Side-chain changes in a nanobody against a Streptococcus pneumoniae exonuclease

Target exonuclease: MTYSFIALDVETANSFRGSLCSIGLVKFIDGQEVDSFYTLINPEEKFSSRNIKIHAIKPEDVIGAPTFPEVQKKRQKS

Starting nanobody (each chain numbered sequentially): DVQLQASGGGSVQAGGSLRLSCVASQNNSNFTIMGWYRQVPGSQRERVALIYKGHKVYAGSVEGRFTISRDNAKNSIYLQMNNLKPEDSAVYYCRASSTSEYWGQGTQVTVSS

Co-folded model of the target and the binder:
């Protein structure tokens, strides 16, 4: 039997859960990592100092990064 | 206090290569982010490449041409810059950040056509 799953890791710019500033996806098949995807995301939101102290991602790091909808659109193309 | 020393800049013709180095003064620093940034006079500083939790992230303008790497034994990060273009000309700064943030003094890269 083959099983697979995707692990998700995100960071947020502030306390709003939708303020994603990074996303990581790792695909596993039978316990083995077979693919991964990581990107910074422009949350279009202010960064709190508390969140920056946790992950060190700053507003300047996400300039030019895709928004979350743009990331979803890219991941949906065949 | 951590000191970052950036080096490896210089002048090169378009299509050429350079390798930047950034050495941290402390051996056991645990940085959340290490990366390279660049700035031309009068412009906002731009993220070129960074390492976060082992993930490498590049600006779209350099993807496929630049490679960031880290050597923990030498407390160093590097930026291999291939197929250089005049628009890559800038002062390049390295950054290391955890609870405190540190910046190198910068190294000039000049690419002539």

All structures and changes in binding were computed, not measured.

Design 1. Ser97 to Tyr was likely a setback against the baseline, the starting nanobody. This CDR3 serine had only grazed target Ala56. Tyrosine packed against it and binder Arg47 reached target Leu40, but binder Leu50 lost target Asp61, suggesting that the added bulk shifted the fit.

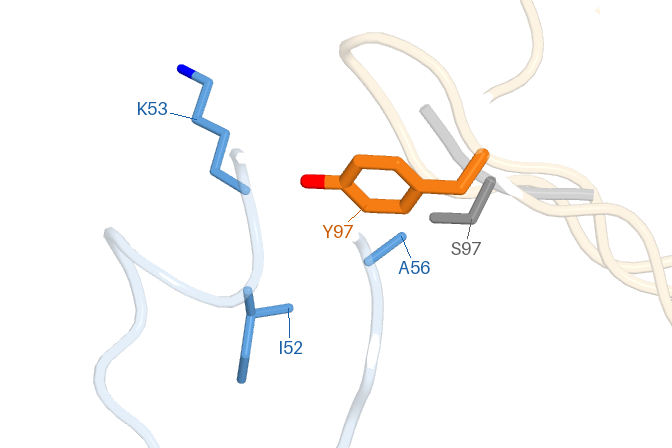
Ser97 to Tyr near target Ile52, Lys53 and Ala56, with the old side chain gray, the new one orange and target residues blue. Here and below, any dashes link polar atoms that lie close in one sampled model; the text goes by what most predictions agree on, which may be fewer bonds.

Design 2. With Ser98 changed to Tyr, predicted affinity fell. The CDR3 serine had brushed target Lys53, whereas the aromatic ring found no steady partner.

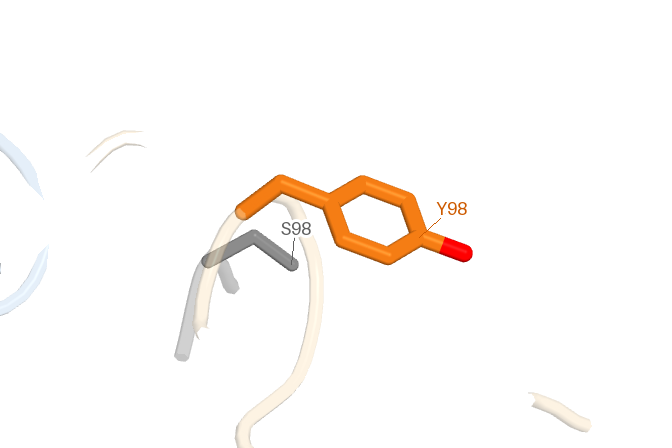
Ser98 to Tyr, with no target residue near enough to draw.

Design 3. Combining Leu50 to Phe, Tyr52 to Asn and Ser98 to Thr was expected to make binding much weaker. In CDR2, Leu50 had rested against target Asp61, while Tyr52 had hydrogen-bonded to target Glu11 and packed against Glu11, Tyr38 and His55. No reliable complex emerged, and no single change could be blamed.

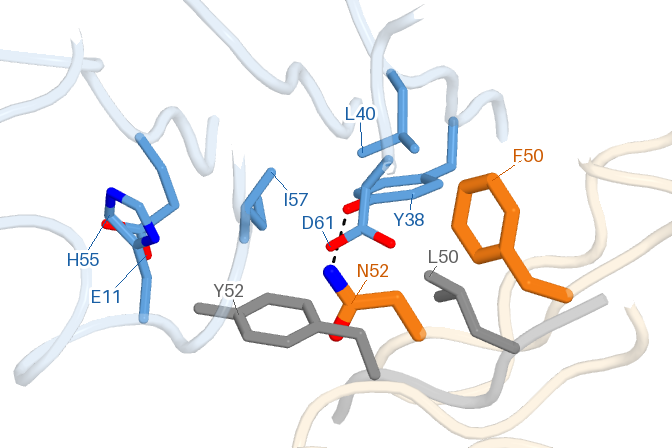
Tyr52 to Asn and Leu50 to Phe near target Glu11, Tyr38 and Asp61.

Design 4. For Thr32 to Asn, His55 to Asn and Val57 to Leu together, the prediction was weakened binding. Thr32 in CDR1 had lain against target His55 and Ala56. In CDR2, binder His55 and Val57 had both contacted target Tyr38, with Val57 also reaching Leu40. This packing may have suffered, but the new binding position was uncertain.

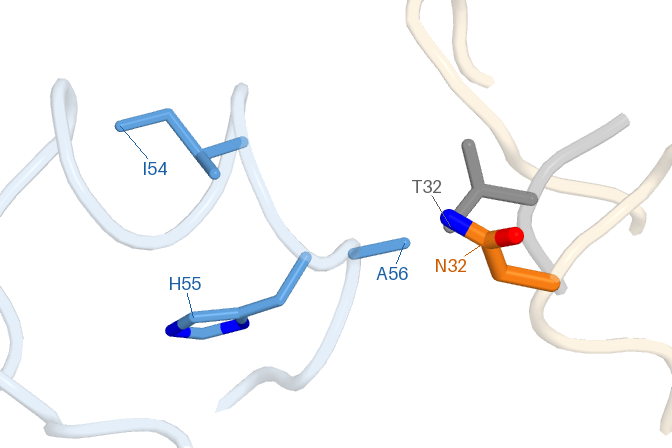
Thr32 to Asn near target Ile54, His55 and Ala56.

Design 5. Relative to the baseline, Leu50 to Tyr, Arg95 to Phe and Glu101 to Trp seemed to strongly disfavor the modelled complex. In CDR3, Arg95 had formed a salt bridge with target Asp61, and Glu101 another with target Lys58. Aromatic replacements could supply neither charge, a plausible cost, although no dependable pose was available to show it.

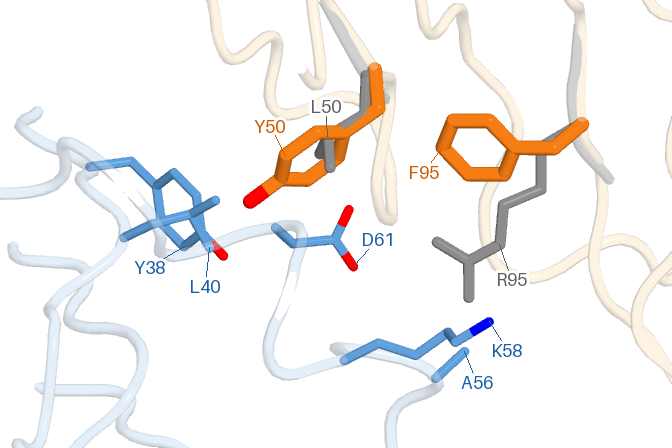
Leu50 to Tyr and Arg95 to Phe, overlaid on the earlier pose near target Leu40, Lys58 and Asp61.

Design 6. Arg95 to Ile alone was likely a major setback. Besides pairing with target Asp61, arginine had hydrogen-bonded to the backbone of target Ala56 and packed along Lys58. Isoleucine's short, nonpolar side chain could make neither polar interaction, and the binder could not be placed reliably.

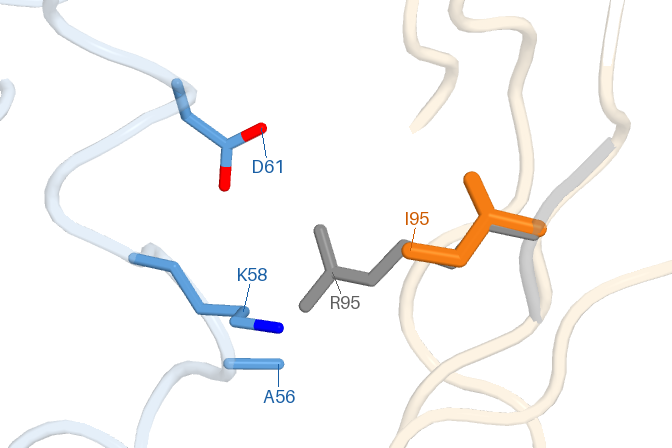
Arg95 to Ile, overlaid on the earlier pose near target Ala56, Lys58 and Asp61.

Design 7. When Arg95 was changed to Lys, predicted affinity dropped sharply, leaving no convincing complex. Positive charge alone appeared insufficient. Arginine's broad guanidinium group can probably engage target Asp61 and the Ala56 backbone at once, which lysine's single amine would do less readily.

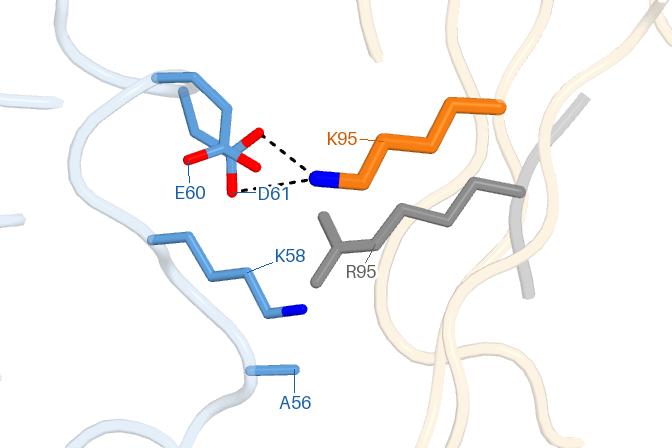
Arg95 to Lys near target Ala56, Lys58, Glu60 and Asp61.

Design 8. Introducing Ile33 to Gln was expected to make binding far weaker. This CDR1 isoleucine had packed against target Ala56 and Ile57. A polar amide probably suited that nonpolar patch poorly, though the variant's placement was unresolved.

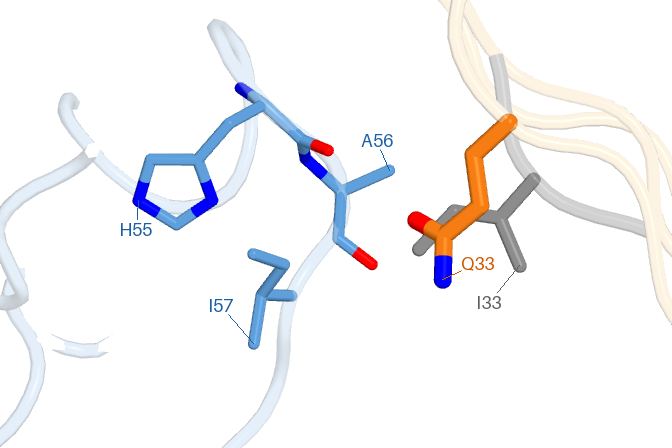
Ile33 to Gln near target His55, Ala56 and Ile57.

Design 9. The prediction for Arg95 to Pro, Ser97 to Pro and Glu101 to Arg was greatly weakened binding, without a trustworthy pose. Both CDR3 salt-bridging residues were replaced, and a positive charge now stood where glutamate had met target Lys58. The prolines may also have distorted the loop.

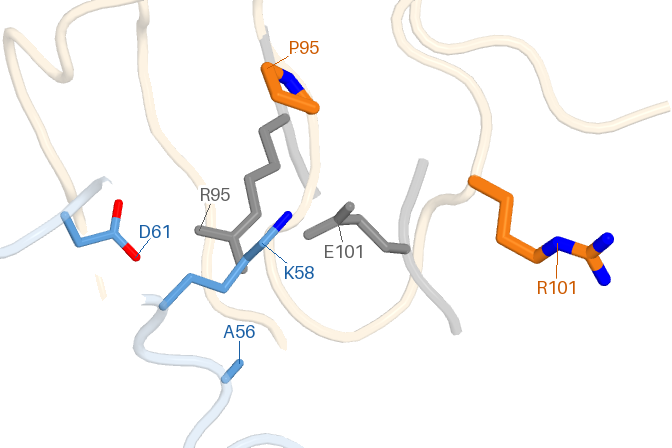
Arg95 to Pro and Glu101 to Arg, overlaid on the earlier pose near target Ala56, Lys58 and Asp61.

Design 10. Compared with the baseline, Ile33 to Val, Tyr52 to Ile and Arg95 to Ile appeared to strongly disfavor association in the prediction. No pose was dependable. The arginine change had been very costly by itself, so the result said little about the other two.

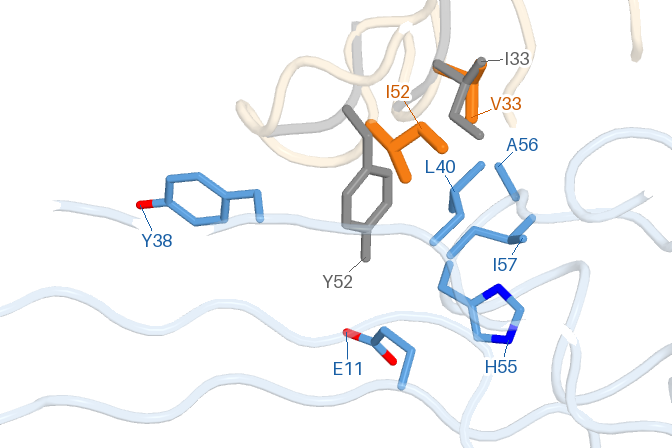
Tyr52 to Ile and Ile33 to Val near target Glu11, Tyr38, Ala56 and Ile57.

Design 11. Thr99 to Ser was likely neutral. The CDR3 threonine had no steady target contact, and serine only skimmed target Lys53. Binder Arg47 gained packing against target Leu40 without evident benefit, and the starting nanobody remained the baseline.

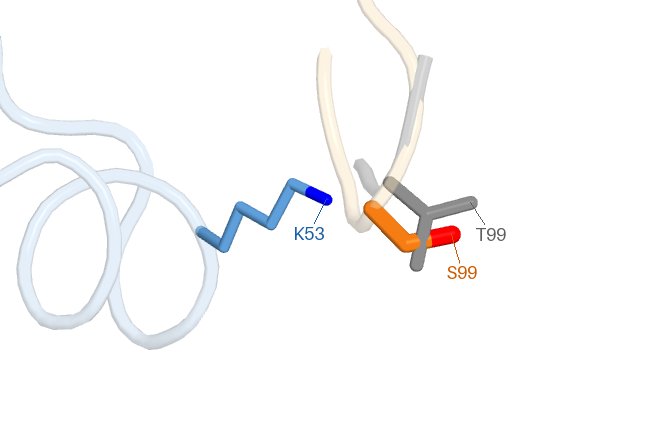
Thr99 to Ser near target Lys53.

Design 12. When Ser97 was changed to Ala, predicted affinity rose, and this became the baseline. Like serine, alanine made only glancing contact with target Ala56, while framework Tyr37 of the binder gained packing against target Glu60. A small nonpolar group may have seated the loop better than a hydroxyl or bulky tyrosine, but local contacts did not explain the gain.

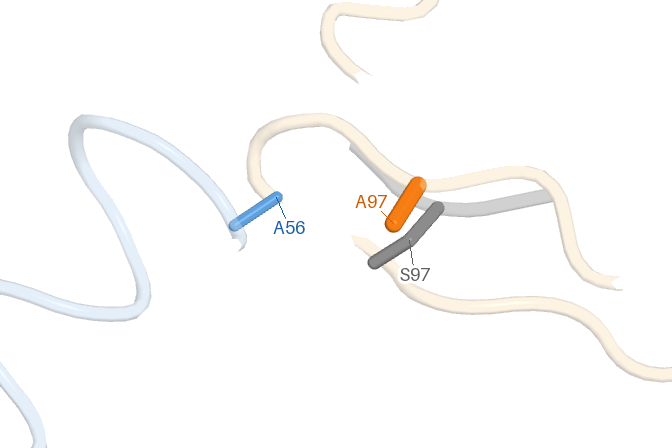
Ser97 to Ala near target Ala56.

Design 13. Adding Arg95 to Asn to the new baseline was expected to weaken binding greatly, and it yielded no reliable pose. Although arginine lay close to the like charge of target Lys58, removing it did not help. Asparagine was uncharged and probably too short to link target Ala56 and Asp61.

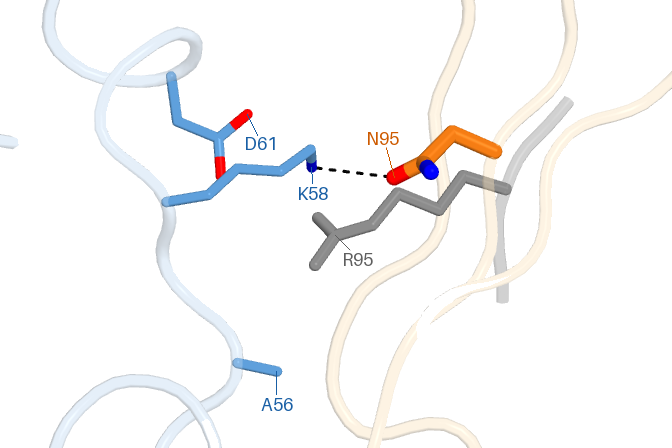
Arg95 to Asn near target Ala56, Lys58 and Asp61.

Design 14. For Tyr52 to Phe, Arg95 to Ser and Ala97 to Tyr, binding was computed to be much weaker, and the pose was uncertain. Phenylalanine lacked the hydroxyl that had bonded to target Glu11, but its effect could not be separated from losing Arg95 and enlarging position 97.

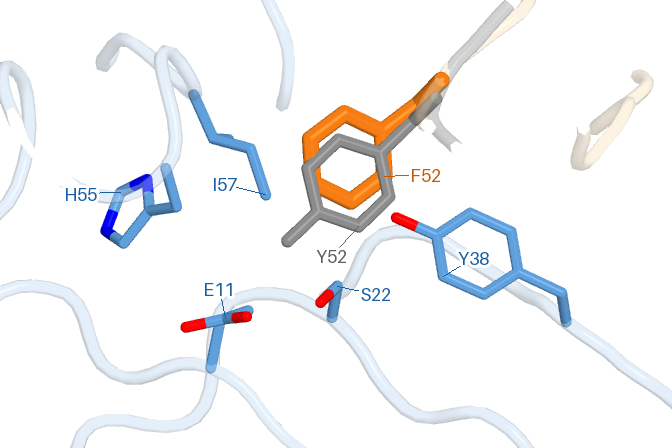
Tyr52 to Phe near target Glu11, Tyr38, His55 and Ile57.

Design 15. Relative to the baseline, Ile33 to Val seemed to leave the modelled association about the same, and it was not adopted. Valine kept the packing against target Ala56 but no longer reached Ile57. Given the glutamine result, nonpolar character appeared to matter more than length.

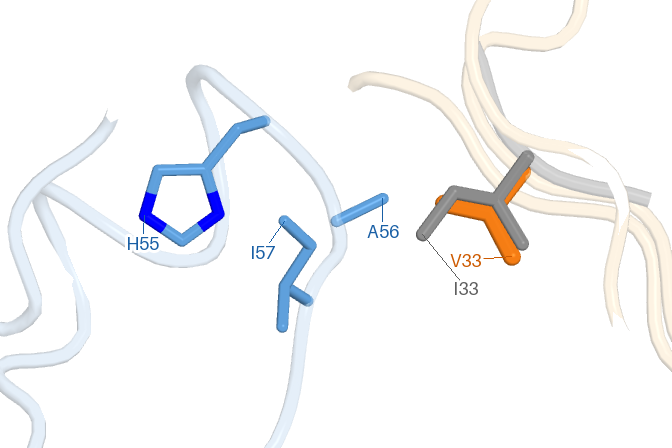
Ile33 to Val near target His55, Ala56 and Ile57.

Design 16. Tyr52 to His was likely an even trade, leaving the baseline unchanged. Histidine lost tyrosine's contacts with target Glu11 and His55, but still packed against target Tyr38 and Ile57 and formed a hydrogen bond to Tyr38. Binder Thr32 also gained packing against target Ala56. One polar ring apparently substituted for another.

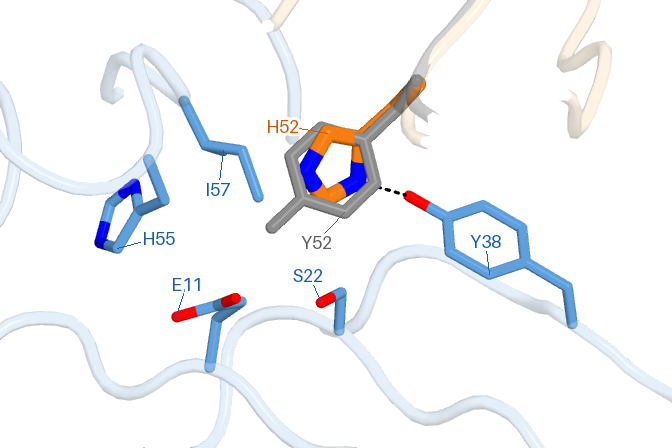
Tyr52 to His near target Glu11, Tyr38, His55 and Ile57.

Design 17. With Ile33 to Val, Tyr52 to His and Val57 to Tyr combined, predicted affinity rose, and all three entered the baseline. Binder Tyr57 packed against target Thr39 and Leu40, where valine had met Tyr38 and Leu40. Val33 retained target Ala56, and His52 bonded to target Tyr38 while also contacting Glu11 and Ile57. Binder Arg47 gained a hydrogen bond to the target Ile63 backbone, and binder Leu50 reached Leu40. The first two changes had been neutral separately, which pointed to Tyr57, though it was never introduced alone.

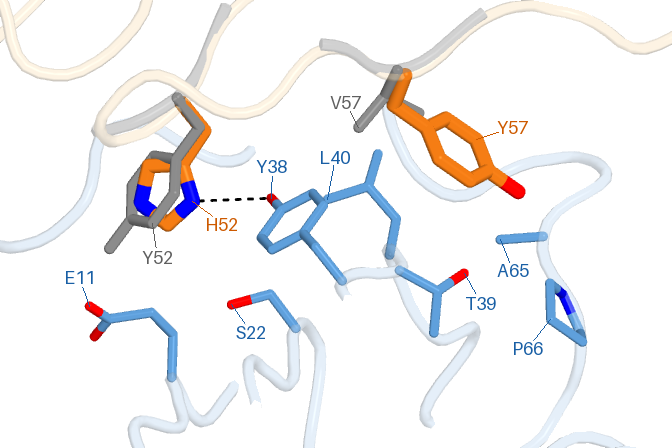
Tyr52 to His and Val57 to Tyr near target Glu11, Tyr38, Thr39 and Leu40.

Design 18. Introducing Tyr57 to Asn was expected to make binding weaker than the new baseline. Asparagine kept contact with target Leu40 but lost Thr39, and binder Arg47 exchanged its bond to target Ile63 for packing against Leu40. The larger ring probably covered this stretch of strand better.

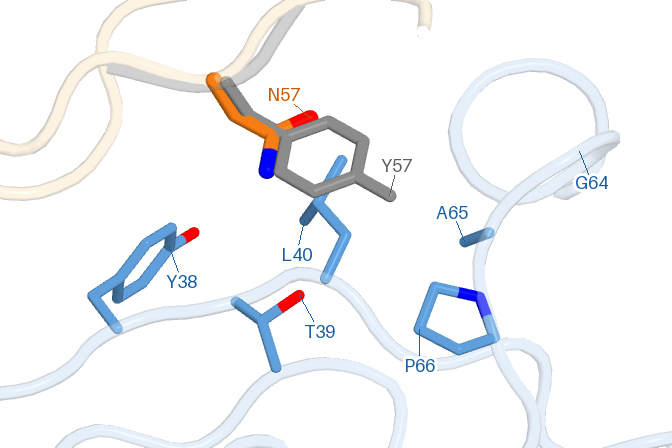
Tyr57 to Asn near target Tyr38, Thr39 and Leu40.

Design 19. For Ser98 to Glu, the prediction was reduced binding. Serine had grazed target Ile52, Lys53 and Ala56, and glutamate brushed only the last two, forming no salt bridge. Binder Arg47, Leu50 and His52 lost their respective contacts with target Ile63, Leu40 and, as a hydrogen bond, Tyr38. As with tyrosine, added size here appeared unhelpful.

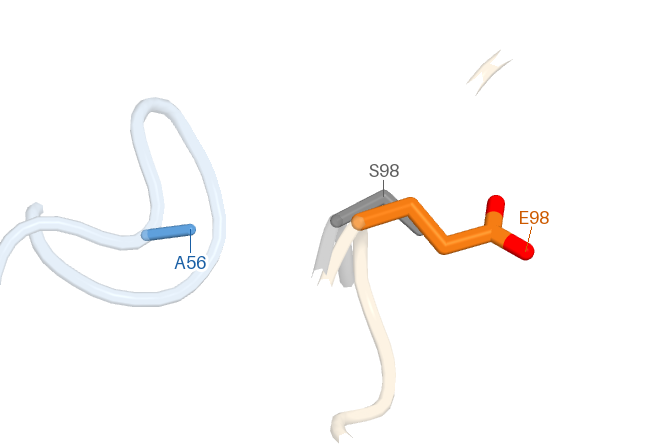
Ser98 to Glu near target Ala56.

The best overall was design 17, carrying Ile33 to Val, Tyr52 to His, Val57 to Tyr and Ser97 to Ala. It was predicted to bind far better than the start, with moderate confidence in its interface.

Final nanobody: DVQLQASGGGSVQAGGSLRLSCVASQNNSNFTVMGWYRQVPGSQRERVALIHKGHKYYAGSVEGRFTISRDNAKNSIYLQMNNLKPEDSAVYYCRAASTSEYWGQGTQVTVSS

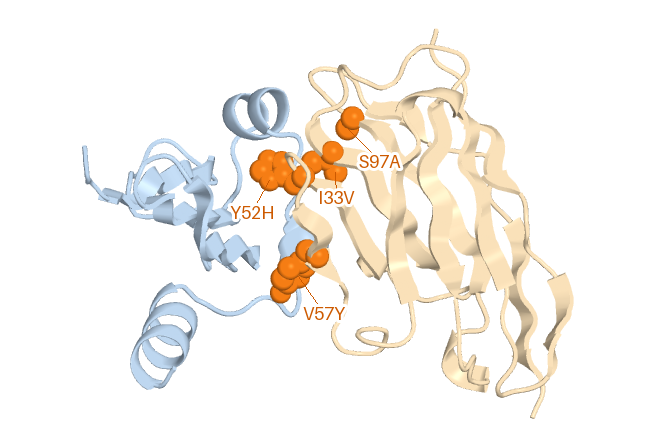
The final complex, with the target pale blue, the binder pale orange and changed side chains as orange spheres.

The predictions favored arginine at binder position 95 most clearly, linking target Asp61 and the Ala56 backbone; even lysine was a poor substitute. Binder Lys53 paired with target Asp9 and Glu11, Arg45 with target Glu60, and Glu101 with target Lys58, while binder Tyr37 and Arg47 hydrogen-bonded to Asp61. None of these was changed alone, so their importance was inferred from contacts.

Around this charged network, the predictions favored binder isoleucine or valine at 33 against target Ala56, tyrosine or histidine at 52 beside target Tyr38, and tyrosine at 57 over target Thr39 and Leu40. Small binder residues suited the CDR3 edge, with alanine at 97 and serine at 98. They argued against replacing Arg95, placing a polar amide at 33 or 57, and enlarging 97 or 98.